Substitutions in a nanobody against a YD repeat-containing protein

The site on this YD repeat-containing protein from Winogradskyella epiphytica posed a problem of mixed chemistry. Its strands presented tyrosines and aliphatic side chains interspersed with charged groups, and its loops were rich in asparagine. A binder had to cover greasy surface without stranding the polar groups beside it. All structures and binding effects described here were predicted from computer models of the interface, and none was measured.

Target sequence: MLDRYTATYDGNGNITQLIDEEYINGNWELYGKDVYSYDANNRIIKTEYQIWNGSAWISDGLITYTIDANGNKTLFDRNL

Starting nanobody (VHH) sequence: EVQLVESGGGLVQAGGSLRLSCVASGIKYPSRMMAWYRQPPGNERDWVATIIVDLTTYADSVKGRFTVSRDNAKNTLYLQMNSLEPEDTATYYCWDEFGSIWGQGTLVTVSS

Modelled complex:
């Protein structure tokens, strides 16, 4: 396994952030980050994907979930 | 379009167990996040459990009783439900980060 993951949680037990690191030449290096947002009912409403460029996290994609009157998700997006 | 098909629900006595399955199809990109939700009769859909890669989290009401897992080769998400209580009665729905439509769900009825 060349990757490892570290999670951050909110007070309700939801995962809000996932850091992805790759093992390169004997060292773990930053690679990617997922950021998750939730509504007051712990339902996922947004996922933001970010990539490490060597000095900063930059956006690599975004999904926003819109819930219609029947409870279905009606929107997504991958990259900006 | 991602399609989700839940199965494994049924009628079970309190203290019993069930294993739910969700088969996902139409996936264009590997999903890191999948989840289970449930909708009790006459109520809103509530979060139950999430799996991100191999990390799992659970609603407080199900911690220690439910276990989420998945088989990526089969595109299948599982929910093992143990020590079931009447309050677990609900239609259970699978969720995928790239899916836009809920499946039909699978009904779990727990009798006392």
């Amino acid at each position: 396994m060349l990757d490892r993951y570290t999670a951050t949680y909110d007070g309700n037990g939801n995962i809000t952030q996932l850091i992805d690191e790759e093992y390169i030449n004997g060292n773990w290096e930053l690679y990617g980050k997922d950021v998750y947002s939730y509504d007051a009912n712990n339902r996922i409403i947004k996922t933001e994907y970010q990539i490490w460029n060597g000095s900063a996290w930059i956006s690599d994609g975004l999904i926003t979930y819109t819930i219609d009157a029947n409870g279905n998700k009606t929107l997504f997006d991958r990259n900006l | 379009e991602v399609q989700l098909v839940e199965s494994g629900g049924g009628l079970v006595q309190a203290g019993g167990s069930l294993r739910l399955s969700c088969v996902a199809s139409g996936i264009k990109y590997p999903s890191r996040m999948m989840a289970w939700y449930r909708q009790p009769p006459g109520n809103e859909r509530d979060w139950v459990a999430t799996i991100i890669v191999d990390l799992t989290t659970y609603a407080d009401s199900v911690k220690g009783r439910f276990t989420v897992s998945r088989d990526n080769a089969k595109n299948t998400l599982y929910l093992q439900m143990n020590s079931l209580e009447p309050e677990d009665t609900a239609t259970y729905y699978c969720w995928d980060e790239f899916g836009s439509i809920w499946g039909q769900g699978t009904l779990v009825t727990v009798s006392s």

Residues are numbered sequentially along each chain, with no antibody numbering scheme. Each mutant was made from, and compared with, the best design up to that point, called the parent sequence.

When G to P at position 99, in CDR3, was introduced into the starting nanobody, predicted binding declined. The glycine had made a backbone hydrogen bond to the target's K73, whereas the proline mutant could not be placed reliably on the target. Proline restricts the backbone and has no amide hydrogen, and either property may have disturbed the loop. The parent sequence was kept.

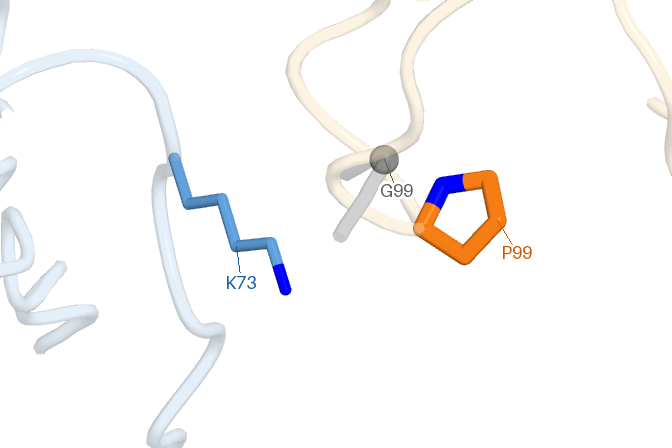
G to P at position 99 near the target's K73, with the old side chain in gray, the new one in orange and target residues in blue. Dashes in these pictures mark polar contacts in a single prediction; some don't hold up in repeat predictions, and the text doesn't count them.

The mutant with Y to E at position 29, in CDR1, was expected to bind more tightly than the parent sequence. Neither residue touched the target consistently, and elsewhere the nanobody's W102 lost its hydrogen bond to the backbone of the target's G71. The contacts did not explain the gain. E29 was carried forward.

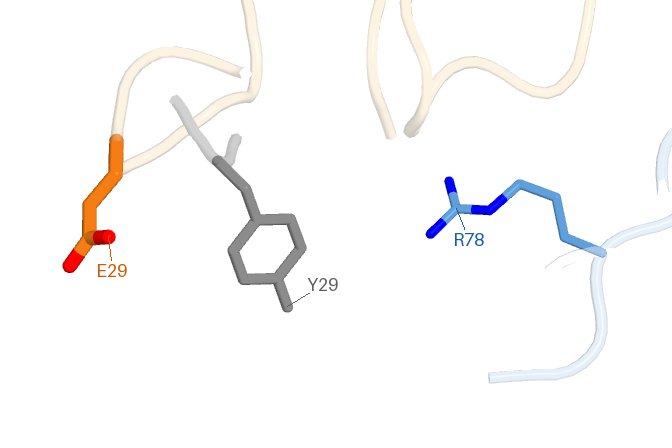
Y to E at position 29, shown with the target's R78.

The main point about M to F at position 33, in CDR1, was that it greatly strengthened the modelled interaction. Phenylalanine lay against the target's Y36 and I44, just as methionine had. The nanobody's Y37 also gained contact with the target's I67, while its S100 left the target's F76. A flat, rigid ring probably filled this hydrophobic patch better than a flexible chain. F33 joined the parent sequence.

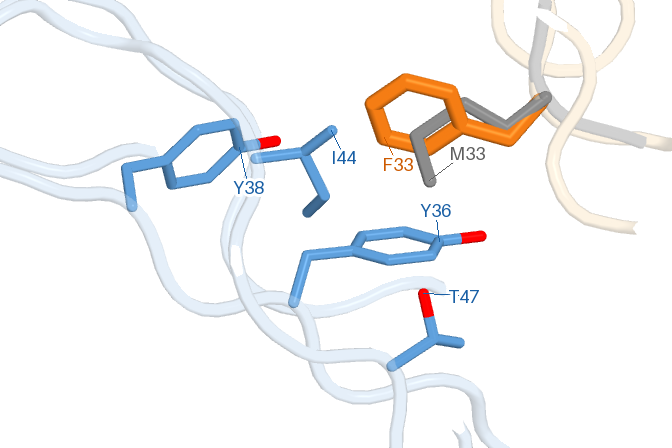
M to F at position 33 among the target's Y36, Y38, I44 and T47.

Upon substitution of F to Y at position 98, in CDR3, the complex was predicted to form much less readily. Phenylalanine had rested on the target's Y49 and I63, but tyrosine lay against the target's R78 instead, and the nanobody's Y37 lost the target's I67. The added hydroxyl may have been hard to accommodate in the ring's original nonpolar seat. F98 stayed.

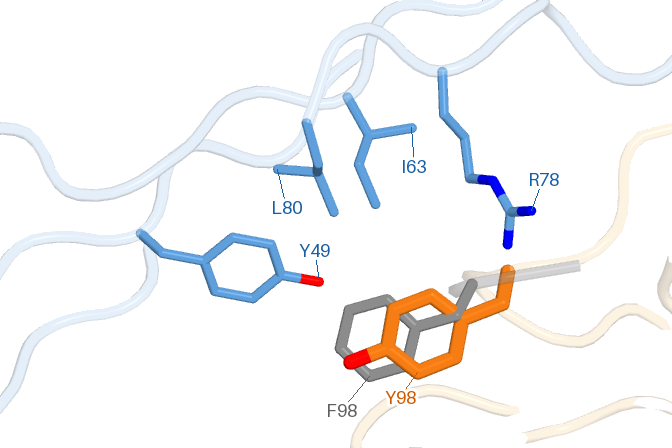
F to Y at position 98 with the target's Y49, I63, R78 and L80.

Under R to K at position 32, in CDR1, the computed affinity hardly moved. Arginine had formed a salt bridge with the target's D34 and leaned on the target's Y5. Lysine kept the salt bridge and gave up the tyrosine contact, which suggested that the positive charge mattered more. With no clear gain, the parent sequence retained R32.

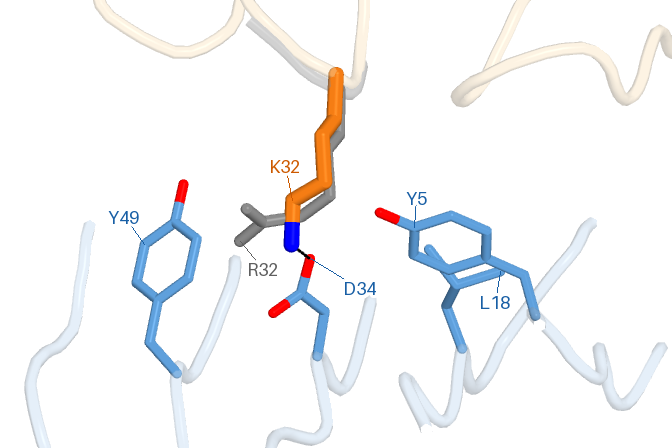
R to K at position 32 with the target's Y5, L18, D34 and Y49.

When R to L at position 32 was introduced, predicted binding fell sharply. Leucine preserved the contact with the target's Y5 but could not form the salt bridge to the target's D34. Taken with the lysine mutant, this pointed to charge pairing as the main job of the position. The substitution was dropped.

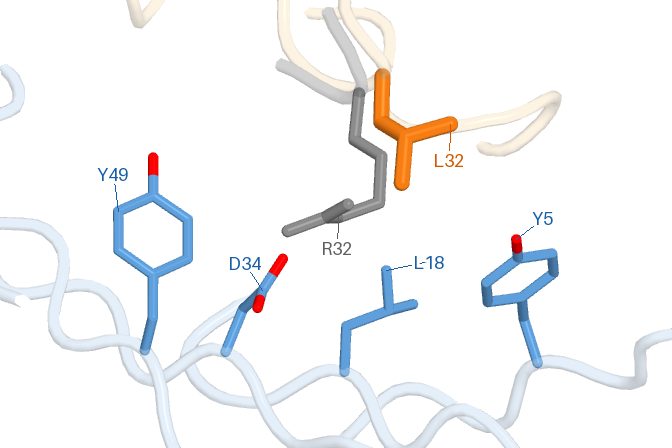
R to L at position 32 with the target's Y5, L18, D34 and Y49.

The mutant with S to F at position 100, in CDR3, was expected to bind far less tightly than the parent sequence. Serine had sat against the target's L75, and phenylalanine went to the target's F76 instead. The nanobody's R45 gained a hydrogen bond to the target's N72, while its Y37 lost the target's I67. The ring may have been too bulky for the space that serine occupied. S100 was retained.

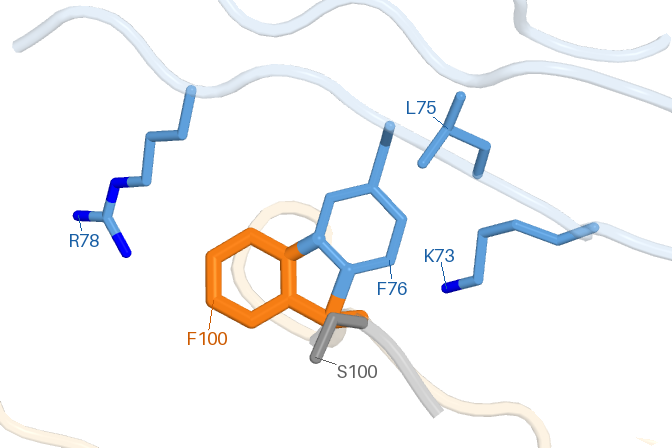
S to F at position 100 with the target's K73, L75, F76 and R78.

The substitution F to V at position 98 greatly weakened the modelled interaction. Valine lost the contacts with the target's Y49 and I63, making only a backbone hydrogen bond to the target's R78. The nanobody's R45 and E97 gained hydrogen bonds to the target's N72 and T47, respectively, but its Y37 and I52 lost the target's I67 and L18. Both valine and tyrosine had vacated phenylalanine's seat, which suggested a preference for a large, wholly nonpolar ring. F98 again stayed.

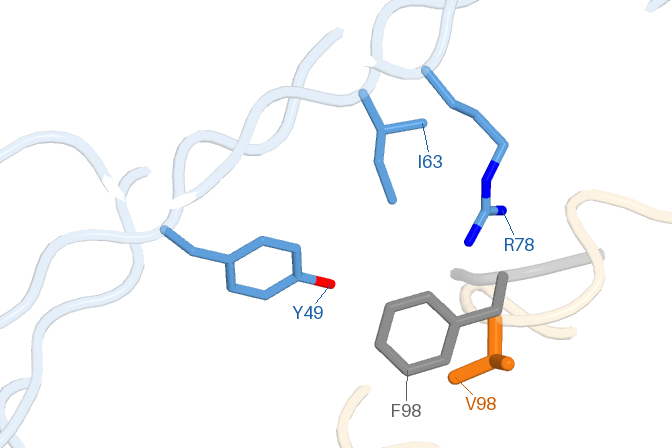
F to V at position 98 with the target's Y49, I63 and R78.

Upon substitution of W to V at position 95, in CDR3, the complex was predicted to form far less readily. Tryptophan had covered the target's I44 and Y65, whereas valine only grazed the target's K73. Here too the nanobody's Y37 and I52 lost the target's I67 and L18. Valine was probably too small to replace the broad face of the indole, and the parent sequence kept W95.

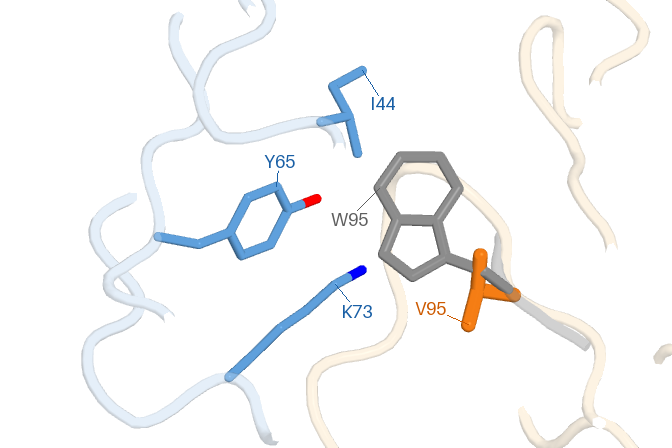
W to V at position 95 with the target's I44, Y65 and K73.

Under I to T at position 52, in CDR2, the computed affinity dropped steeply. Isoleucine had nestled among the target's I15, L18 and Y36, and the threonine mutant gave no trustworthy binding arrangement. Threonine is also branched but is smaller and carries a hydroxyl, so it plausibly suited this greasy cluster poorly. I52 remained.

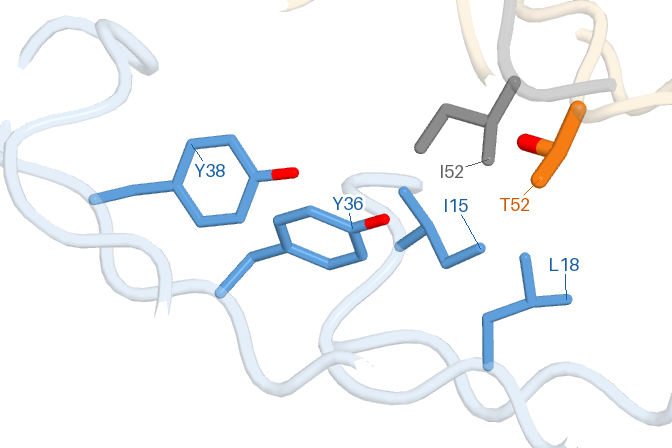
I to T at position 52 with the target's I15, L18, Y36 and Y38.

When G to H at position 99 was introduced, predicted binding improved. In the current parent sequence glycine only brushed the target's L75, and histidine made similarly faint contact with the target's R78. The larger changes lay in the nanobody's framework. Its Y37 gained a hydrogen bond to the target's K73, its E44 met the target's N70, and its R45 formed a backbone-to-backbone hydrogen bond with that same asparagine. In exchange, Y37 lost the target's I67 and a hydrogen bond to the backbone of the target's I44, and the nanobody's W95 also left I44. The benefit was therefore probably indirect. Unlike proline, histidine kept a backbone amide hydrogen, and it may have let the binder settle differently. H99 was carried forward.

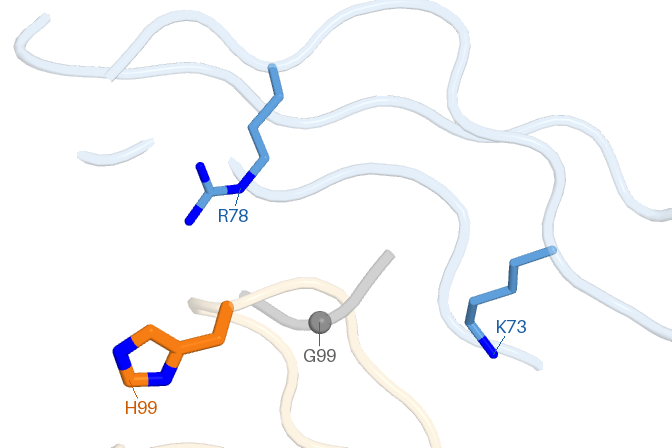
G to H at position 99 with the target's K73 and R78.

The mutant with T to V at position 57, in CDR2, was expected to bind much less tightly than the parent sequence. Both residues touched the target's I15, but elsewhere the salt bridge between the nanobody's D46 and the target's R43 disappeared. The two side chains are nearly the same shape, so the hydroxyl may have mattered, although the local contacts did not show how. T57 was kept.

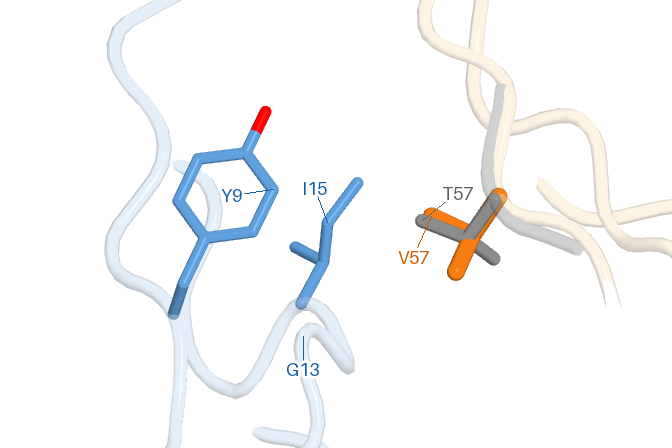
T to V at position 57 with the target's Y9, G13 and I15.

The effect of L to Y at position 55, in CDR2, was to weaken the modelled interaction greatly. Leucine had touched the target's I15. Tyrosine reached the target's Y9 as well, but the nanobody shifted on the target. Its R32 gained the target's Y5 and a salt bridge to the target's D20, and its W47 met the target's K73. Meanwhile its Y37 lost the target's R43 and K73, and its E44 lost a salt bridge to R43. The larger ring apparently gained local contact at the expense of the framework's fit. L55 stayed.

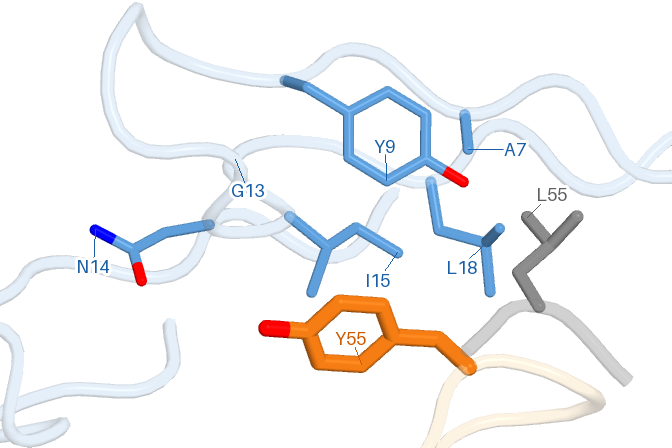
L to Y at position 55 with the target's A7, Y9, G13, N14, I15 and L18.

Upon substitution of E to Y at position 97, in CDR3, the complex was predicted to form much less readily. Glutamate had lain against the target's I44, T47 and Y65, hydrogen bonding to T47 and Y65 through its side chain and to Y65 through its backbone. The model found no dependable placement for the tyrosine mutant. A bulky phenol probably could not reproduce the carboxylate's bonding geometry, and E97 was retained.

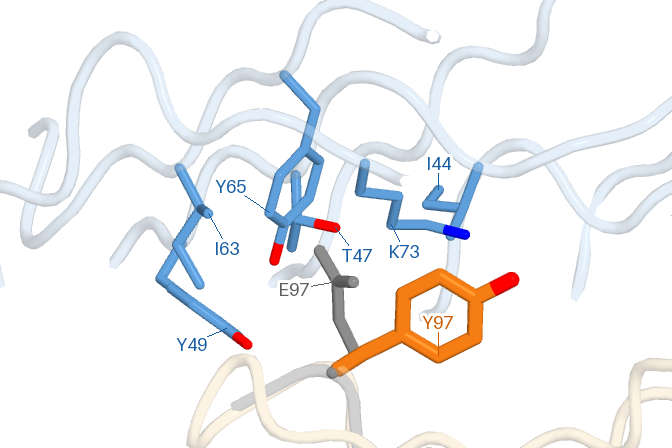
E to Y at position 97, laid onto the parent sequence's pose, with the target's I44, T47, Y49, I63, Y65 and K73.

Under E to L at position 97, the computed affinity also moved far downward. Leucine is closer to glutamate in size, but its side chain cannot hydrogen bond to the target's T47 and Y65, and this mutant's position on the target was likewise uncertain. Together, the two substitutions suggested that the site needed the carboxylate as well as filled space. The parent sequence was unchanged.

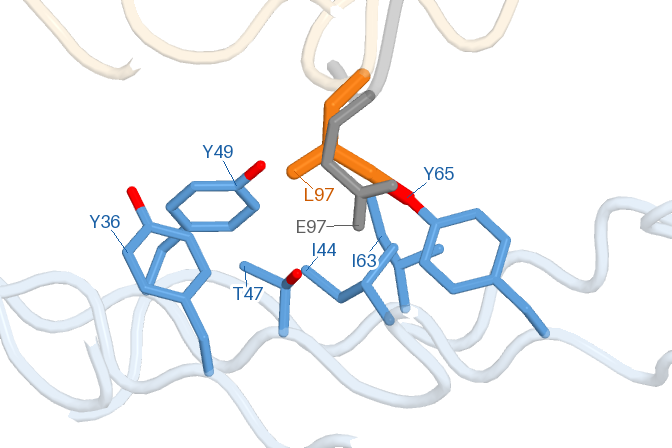
E to L at position 97 with the target's Y36, I44, T47, Y49, I63 and Y65.

When S to M at position 100 was introduced, predicted binding declined steeply. By this stage serine lay against the target's Y65 and hydrogen bonded to both it and the target's R78. Methionine traded those bonds for nonpolar contact with the target's I63, L75 and R78. As with phenylalanine, a larger hydrophobic side chain seemed a poor replacement for a small polar one. S100 stayed.

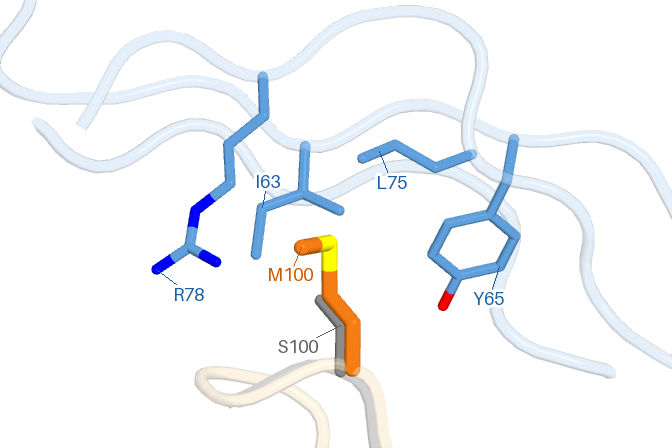
S to M at position 100 with the target's I63, Y65, L75 and R78.

The mutant with F to I at position 33 was expected to bind far less tightly than the parent sequence. Phenylalanine had spanned the target's Y36 and I44, whereas isoleucine reached only Y36. The nanobody's R32 and E97 gained salt bridges to the target's D20 and K73, respectively, but its E44 and D46 lost theirs to the target's R43, and its Y37 lost the hydrogen bond to K73. Since methionine had also fared worse than phenylalanine, the patch seemed to reward reach and a flat face beyond simple hydrophobicity. F33 was kept.

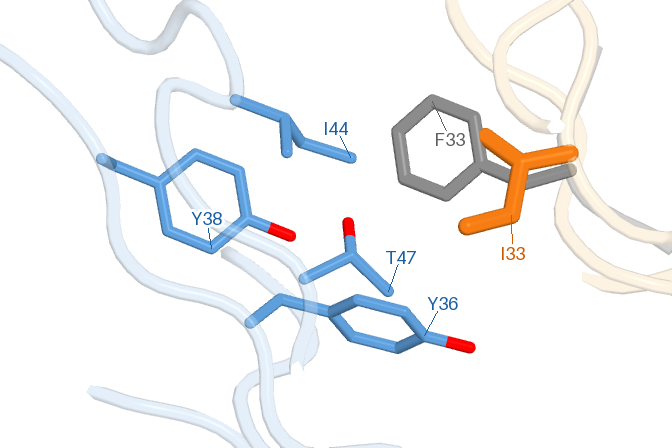
F to I at position 33 with the target's Y36, Y38, I44 and T47.

The best design overall carried Y to E at position 29, M to F at position 33 and G to H at position 99. It was predicted to bind far better than the starting nanobody, and its interface was modelled with confidence.

Final sequence: EVQLVESGGGLVQAGGSLRLSCVASGIKEPSRFMAWYRQPPGNERDWVATIIVDLTTYADSVKGRFTVSRDNAKNTLYLQMNSLEPEDTATYYCWDEFHSIWGQGTLVTVSS

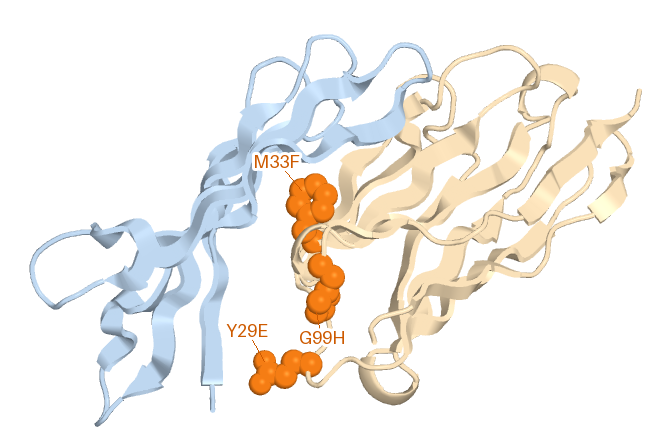
The final complex, with the target in pale blue, the nanobody in pale orange and the side chains that differ from the start as orange spheres.

The predictions favored a binder that covered the target's hydrophobic patches with closely fitted side chains. These were phenylalanine at 33 on the target's Y36 and I44, isoleucine at 52 on its I15 and Y36, tryptophan at 95 on its Y65 and K73, and phenylalanine at 98 on its Y49 and L80. They also favored specific polar partners: arginine or lysine at 32 for the target's D34, glutamate at 97 for its T47 and Y65, and serine at 100 for its Y65 and R78. Leucine at 55 and threonine at 57 suited the area around the target's I15, while glutamate at 29 and histidine at 99 helped with little or no direct contact. Framework contacts to the target's R43 and K73 were lost in several weaker mutants and appeared worth preserving.

The predictions disfavored smaller side chains at 33, 52, 95 and 98, an added hydroxyl at 98, proline at 99 and greater bulk at 55 or 100. They also disfavored hydrophobic replacements at 32, 57, 97 and 100, even where the new side chain kept a contact or made new ones.